Engineer: The target is an archaeal ZPR1-type zinc finger protein, possibly just one domain of it: MDESDLTCPACSSKDLERGTTEIDVPHFGNVVVYYLRCRSCGYRINDFGFHGNFPKEDKVEIKGKKDLEIKIVRGSGGTVIIPELGLELFPGPLAESFITNVEGLLNRFLQLMPLFEDKTKVDEIESRINDAIEGRLKFSISISDPSGVSHFVRD

The starting design is a 68-residue minibinder: QLKYALYYIRIRNTNKKERERNKKKKKKKKYKRVKLGGRLFEAVQWTSEDGDLWLKISQVADDEEEEQ

The predicted pose of the binder on its target:
């Protein structure tokens, strides 16, 4: 846990750029960003810290196109589930966090669909994701994060 | 060199007939190199014993990216 002994998880180099910075994110407030970048191999991660602990689970219902603007903080340990679309995202080791809105989350899934080889299934899922983006599908998003970082922000 | 996954994506197969067909397939990993946002990734996909489709996205070290 001592930062002075950190090595790159990808290449074991000790040549790391790391630190913290604070940014003011509209609707999220002041956010501390923890970053690490390996100068030897280019491996990098970011993580977010918020003041205070959020519940380990949160959920929103998307009932119309305006709900796509609901903001999402997904910490590096956050699991995201959209049961109506059959889509689930799990953290890998040293995963990066992200801040987005519901539409942005749907676009992240959409960008990854072409990587699957089953093109019939991809076409089916992409069609449903597009329906969700256009407000033609009601769905829910659940987020679970043991660290208490991941949550939704409702304006 | 070690590769660390950023995400695992699961597509739940809710069609019962398709799900049972997928359960009978041997696990068959497929992978590709992809560039997203200026970074190189390895995408690995497979079908689990439950019949769901999986994708693992891992960041690749830059020295593999710079082979020219």

Where do they meet?

Analyst: The binder's first strand pairs with the target's edge from G86 to G92. Binder side chains also reach the target's helical face around F109, L112 and L115, and the adjoining loop of F116, E117 and D118. All structures and changes in binding here are predictions, not measurements. Each design is compared with the template, the best design so far.

Engineer: What does the binder substitution Y4N do?

Analyst: Predicted affinity is about unchanged. This loop tyrosine lies against target P9 and A10, hydrogen-bonding to the P9 backbone. Asparagine rests on target L94 instead, apparently an even trade. The template stays.

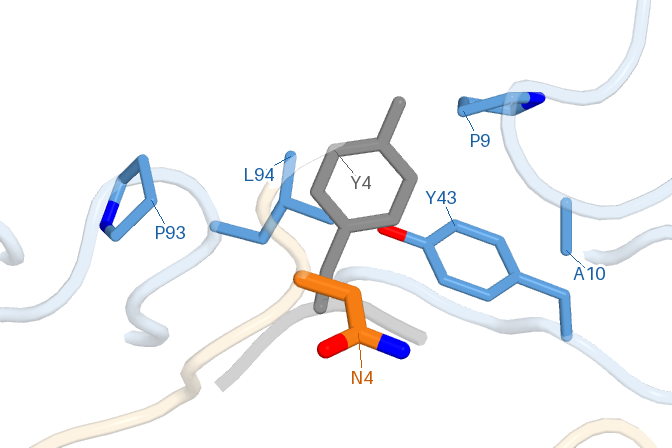
Y4N near target P9, A10 and L94, with the old side chain gray, the new one orange and target residues blue. In every panel, a dashed line is a polar contact in that particular model; the text goes by what most predictions agree on, which may be fewer bonds.

Engineer: And R10Y with R39P?

Analyst: The predicted effect is strongly negative, and no reliable binding arrangement emerges. The template's R10 and R39 form salt bridges with target E88 and E96, respectively. Both charges go, and proline may disrupt the binder's third strand, but neither substitution can be blamed alone.

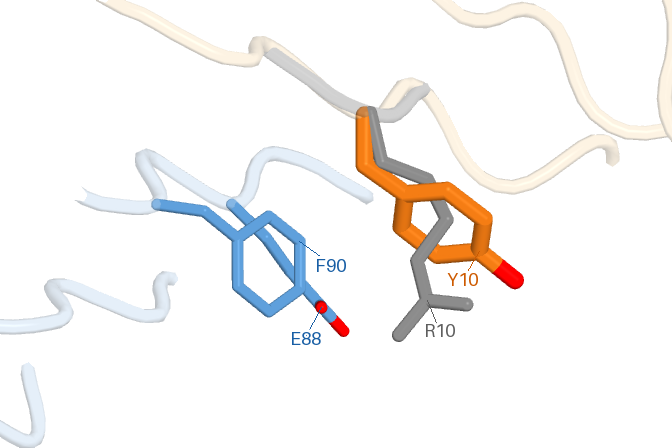
R10Y with target E88 and F90.

Engineer: What about R10Q by itself?

Analyst: It underperforms in silico. Glutamine keeps the first strand's backbone hydrogen bond to target E88, but loses the salt bridge and the packing against target F90. A neutral side chain seems a poorer partner for that glutamate.

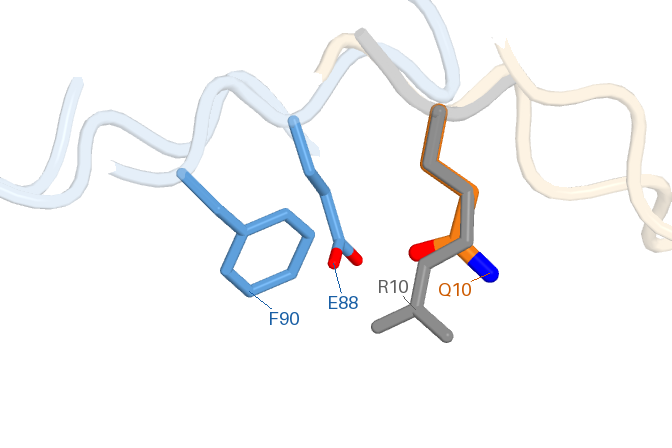
R10Q with target E88 and F90.

Engineer: How does L2F fare?

Analyst: The predicted effect is neutral. Leucine, in the N-terminal loop, has no lasting target contact, and phenylalanine only grazes target P9, so the ring has little to bury itself against.

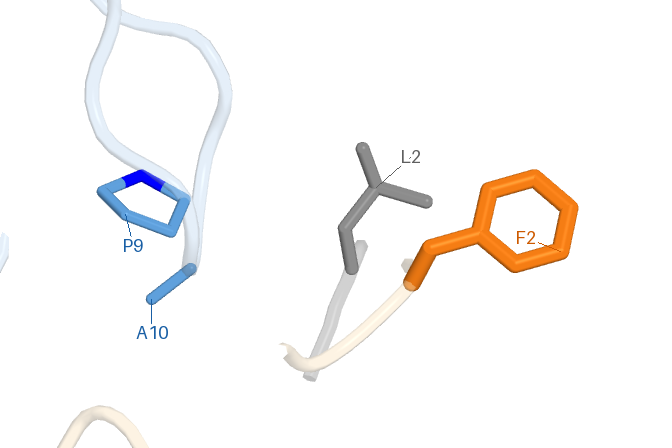
L2F near target P9 and A10.

Engineer: What happens with N22L?

Analyst: It is expected to help, and becomes the template. Asparagine in the binder's helix makes no consistent contact, whereas leucine packs against target D118. Binder R21 also gains a salt bridge to D118, N13 a hydrogen bond to target K121, and I9 contact with target F116. Leucine is no obvious partner for aspartate, but it favors helices and may settle this region against the target.

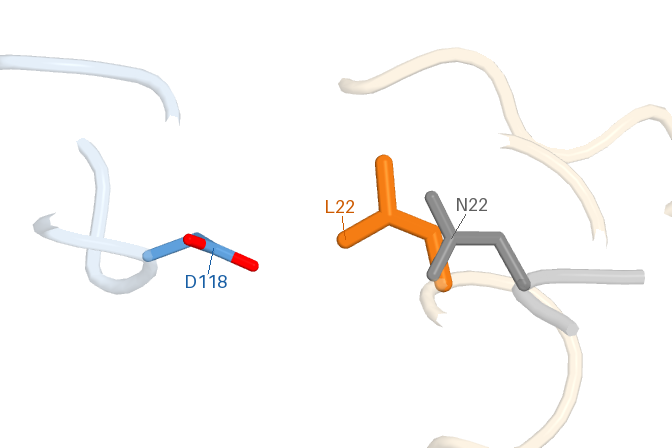
N22L beside target D118.

Engineer: And Q1R, L6I and R21I together?

Analyst: Predicted affinity is lower. Residue 1 barely reaches the target either way, and I6 keeps the backbone hydrogen bond to target G92. I21 loses the D118 salt bridge, and the new contacts of L22, N13 and I9 vanish too. The missing charge is a plausible cause, though it is not isolated.

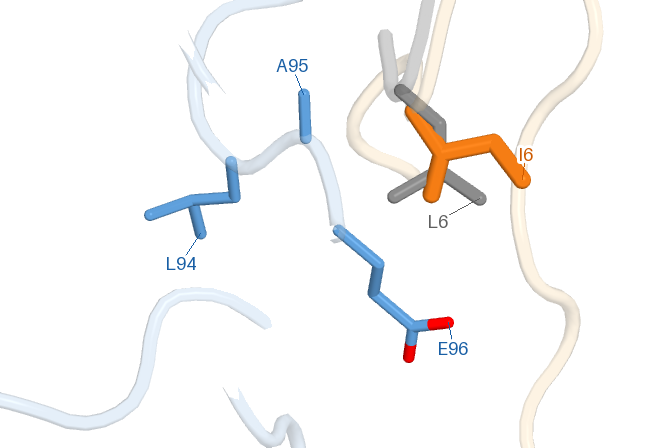
L6I near target L94, A95 and E96.

Engineer: What about Y7F with I9V?

Analyst: The pair outperforms in silico and joins the template. Both sit on the first strand. F7 packs on target L89 and L112 as tyrosine does, without a polar hydroxyl. The smaller V9 gives up those leucines but keeps target F109 and F116, while binder L55 now reaches L112. The hydrophobic surfaces may fit better, but the credit cannot be divided.

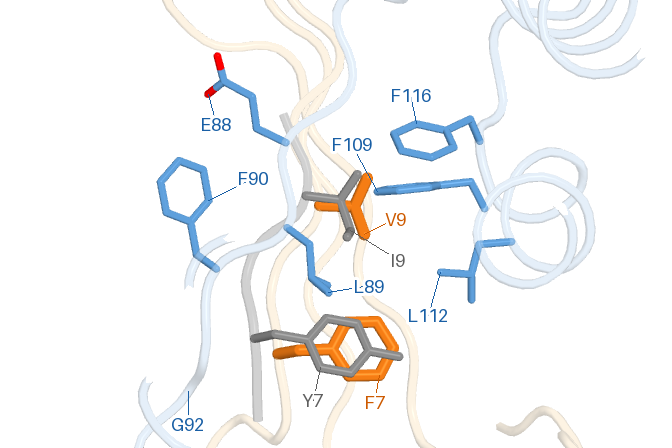
Y7F and I9V with target L89, F109, L112 and F116.

Engineer: What does R10Q do on this template?

Analyst: It is expected to hurt here too. Glutamine now retains F90 packing along with the backbone bond, yet still lacks the E88 salt bridge. That shared loss points to the charge as what matters.

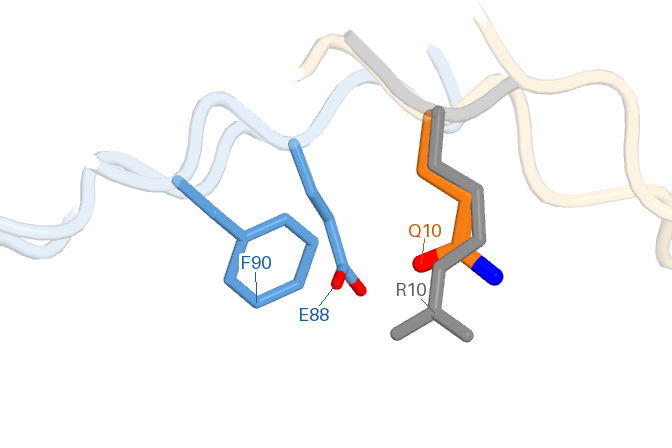
R10Q beside target E88 and F90.

Engineer: And Q45T?

Analyst: The predicted effect is positive, so T45 enters the template. On the third strand, glutamine packs against target E117, whereas threonine merely brushes L115, F116 and E117. The contacts don't explain the gain, though threonine's preference for strands might contribute.

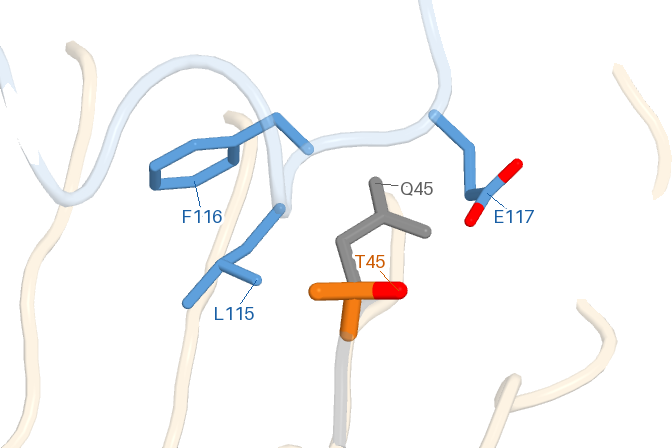
Q45T near target L115, F116 and E117.

Engineer: How about Y4I?

Analyst: It performs much like the template in silico. Tyrosine by now lies on target P93 and L94, and isoleucine keeps both while adding P9. As with asparagine, the ring appears dispensable. Y4 stays.

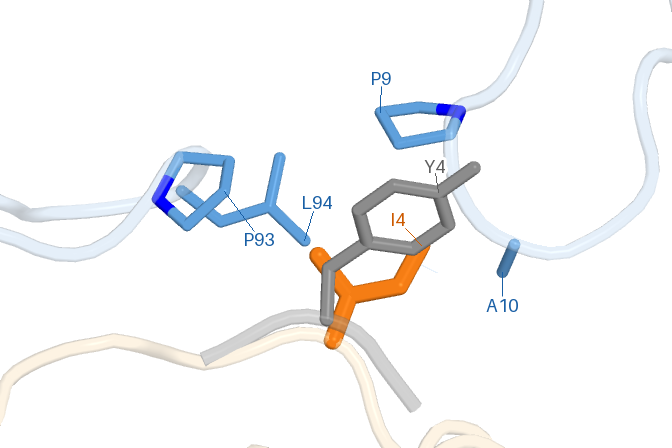
Y4I with target P9, P93 and L94.

Engineer: What do K3P and K35R do together?

Analyst: They are expected to make little difference. Neither position, in the N-terminal loop and second strand respectively, holds a contact with the target before or after. The template is unchanged.

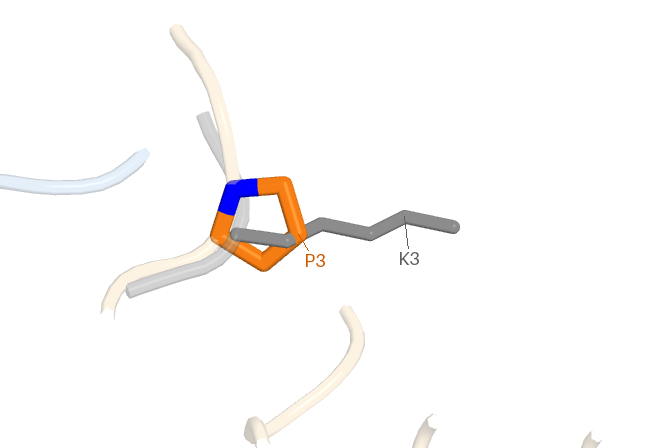
K3P, with no target residue close enough to draw.

Engineer: And R12K with K35R?

Analyst: Predicted affinity stays level, so neither is kept. Just past the first strand, lysine preserves the backbone hydrogen bond to target G86 but loses arginine's G86 packing and E88 salt bridge. R35 stays clear of the target. This bridge seems more expendable than R10's.

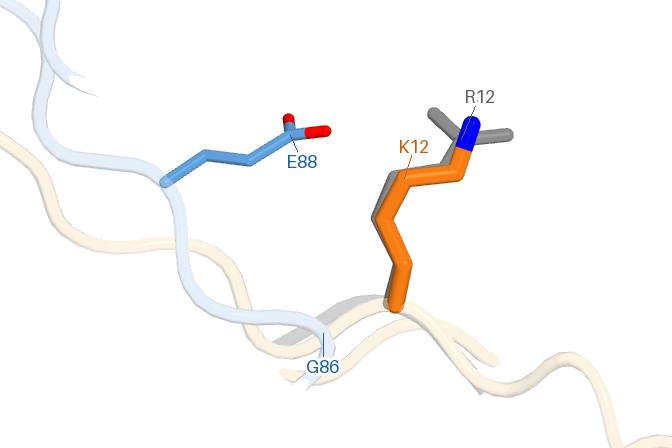
R12K with target G86 and E88.

Engineer: What about Y8P?

Analyst: It underperforms badly in silico, with no dependable placement on the target. Y8 packs on target F90 and G92 and shares a backbone hydrogen bond with F90. Proline lacks both the aromatic ring and an amide hydrogen, so it probably breaks the strand pairing at its center.

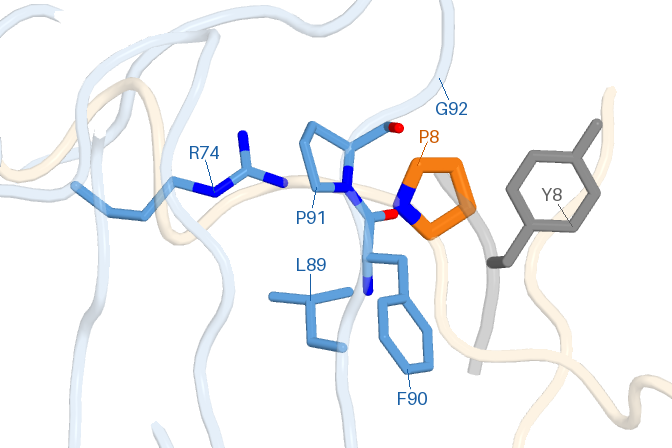
Y8P laid onto the earlier design's pose, near target L89, F90, P91 and G92.

Engineer: How does I57M compare?

Analyst: The predicted effect is negligible. On the fourth strand, isoleucine skims target L115, and methionine skims L112 as well. Neither packs firmly, and I57 remains.

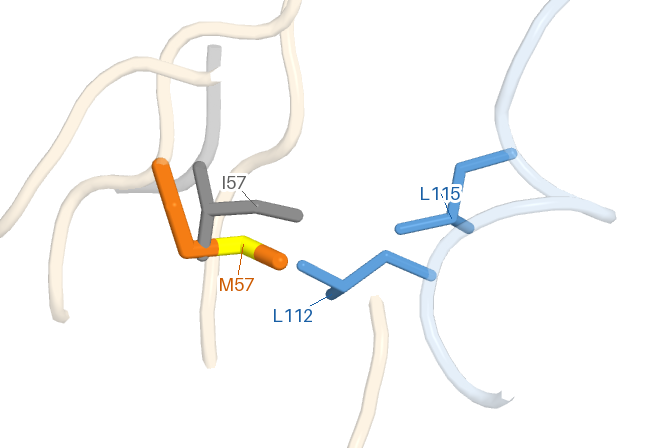
I57M near target L112 and L115.

Engineer: And T45R?

Analyst: It is expected neither to help nor to hurt. Unlike threonine, arginine hydrogen-bonds to the target's L115 backbone and forms a salt bridge with E117. However, binder K32 loses its own bridge to E117, so the glutamate may simply be changing partners. T45 stays.

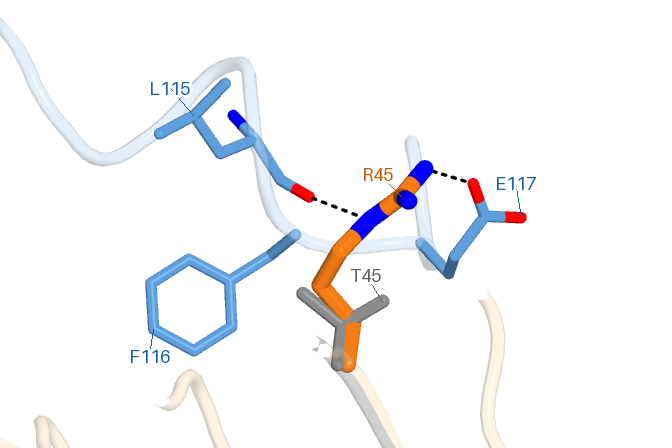
T45R with target L115, F116 and E117.

Engineer: What about L2D, K3P and K35R together?

Analyst: Predicted affinity is higher, and all three are kept. L2 grazes target P9 and A10, whereas D2 grazes P93. P3 now lightly touches P93 and L94, R35 still contacts nothing, and binder Q59 moves from target Y43 to L94. Since K3P with K35R is neutral on the same template, L2D makes the difference, at least in their company. The terminus may settle differently, but such faint contacts leave the reason uncertain.

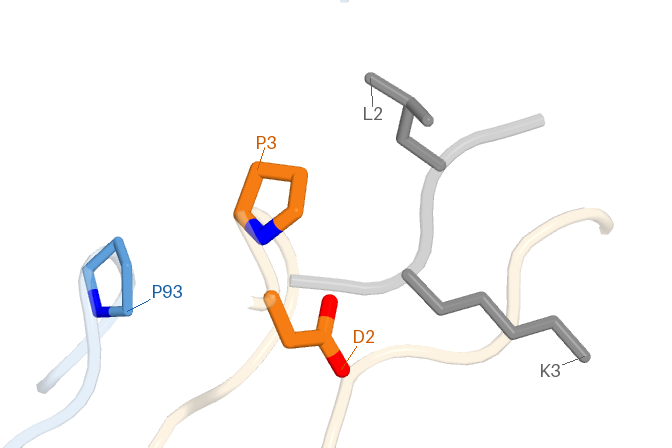
K3P and L2D near target P93, with the old binder laid onto the new pose.

Engineer: Which design is best overall?

Analyst: That one, carrying L2D, K3P, Y7F, I9V, N22L, K35R and Q45T. It far outperforms the starting design in silico, with a confidently modelled interface: QDPYALFYVRIRNTNKKERERLKKKKKKKKYKRVRLGGRLFEAVTWTSEDGDLWLKISQVADDEEEEQ

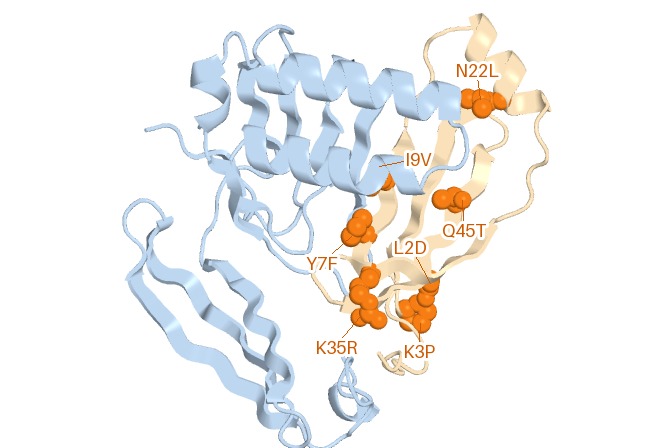
The final complex, with the target pale blue, the binder pale orange and side chains differing from the start as orange spheres.

Engineer: So what does this target want from a binder?

Analyst: The predictions favor an unbroken edge strand, with binder positions 6, 8, 10 and 12 pairing through their backbones with target G92, F90, E88 and G86. On one face, hydrophobic F7, V9 and I11, supported by L53 and L55, cover the target's patch of L89, F109, L112, M113, L115 and F116. On the other, aromatic Y8 and W54 meet target F90, and positively charged R10 meets E88.

Around this core, the favored design places basic side chains against acidic target residues: R21 and K25 at D118, K32 at E117 and R39 at E96. Leucine at 22 and threonine at 45 are preferred to the starting residues, while positions 4 and 57 tolerate the alternatives tried. The predictions argue against proline within the pairing strand and against neutralizing R10, and, less certainly, against giving up R21 or R39.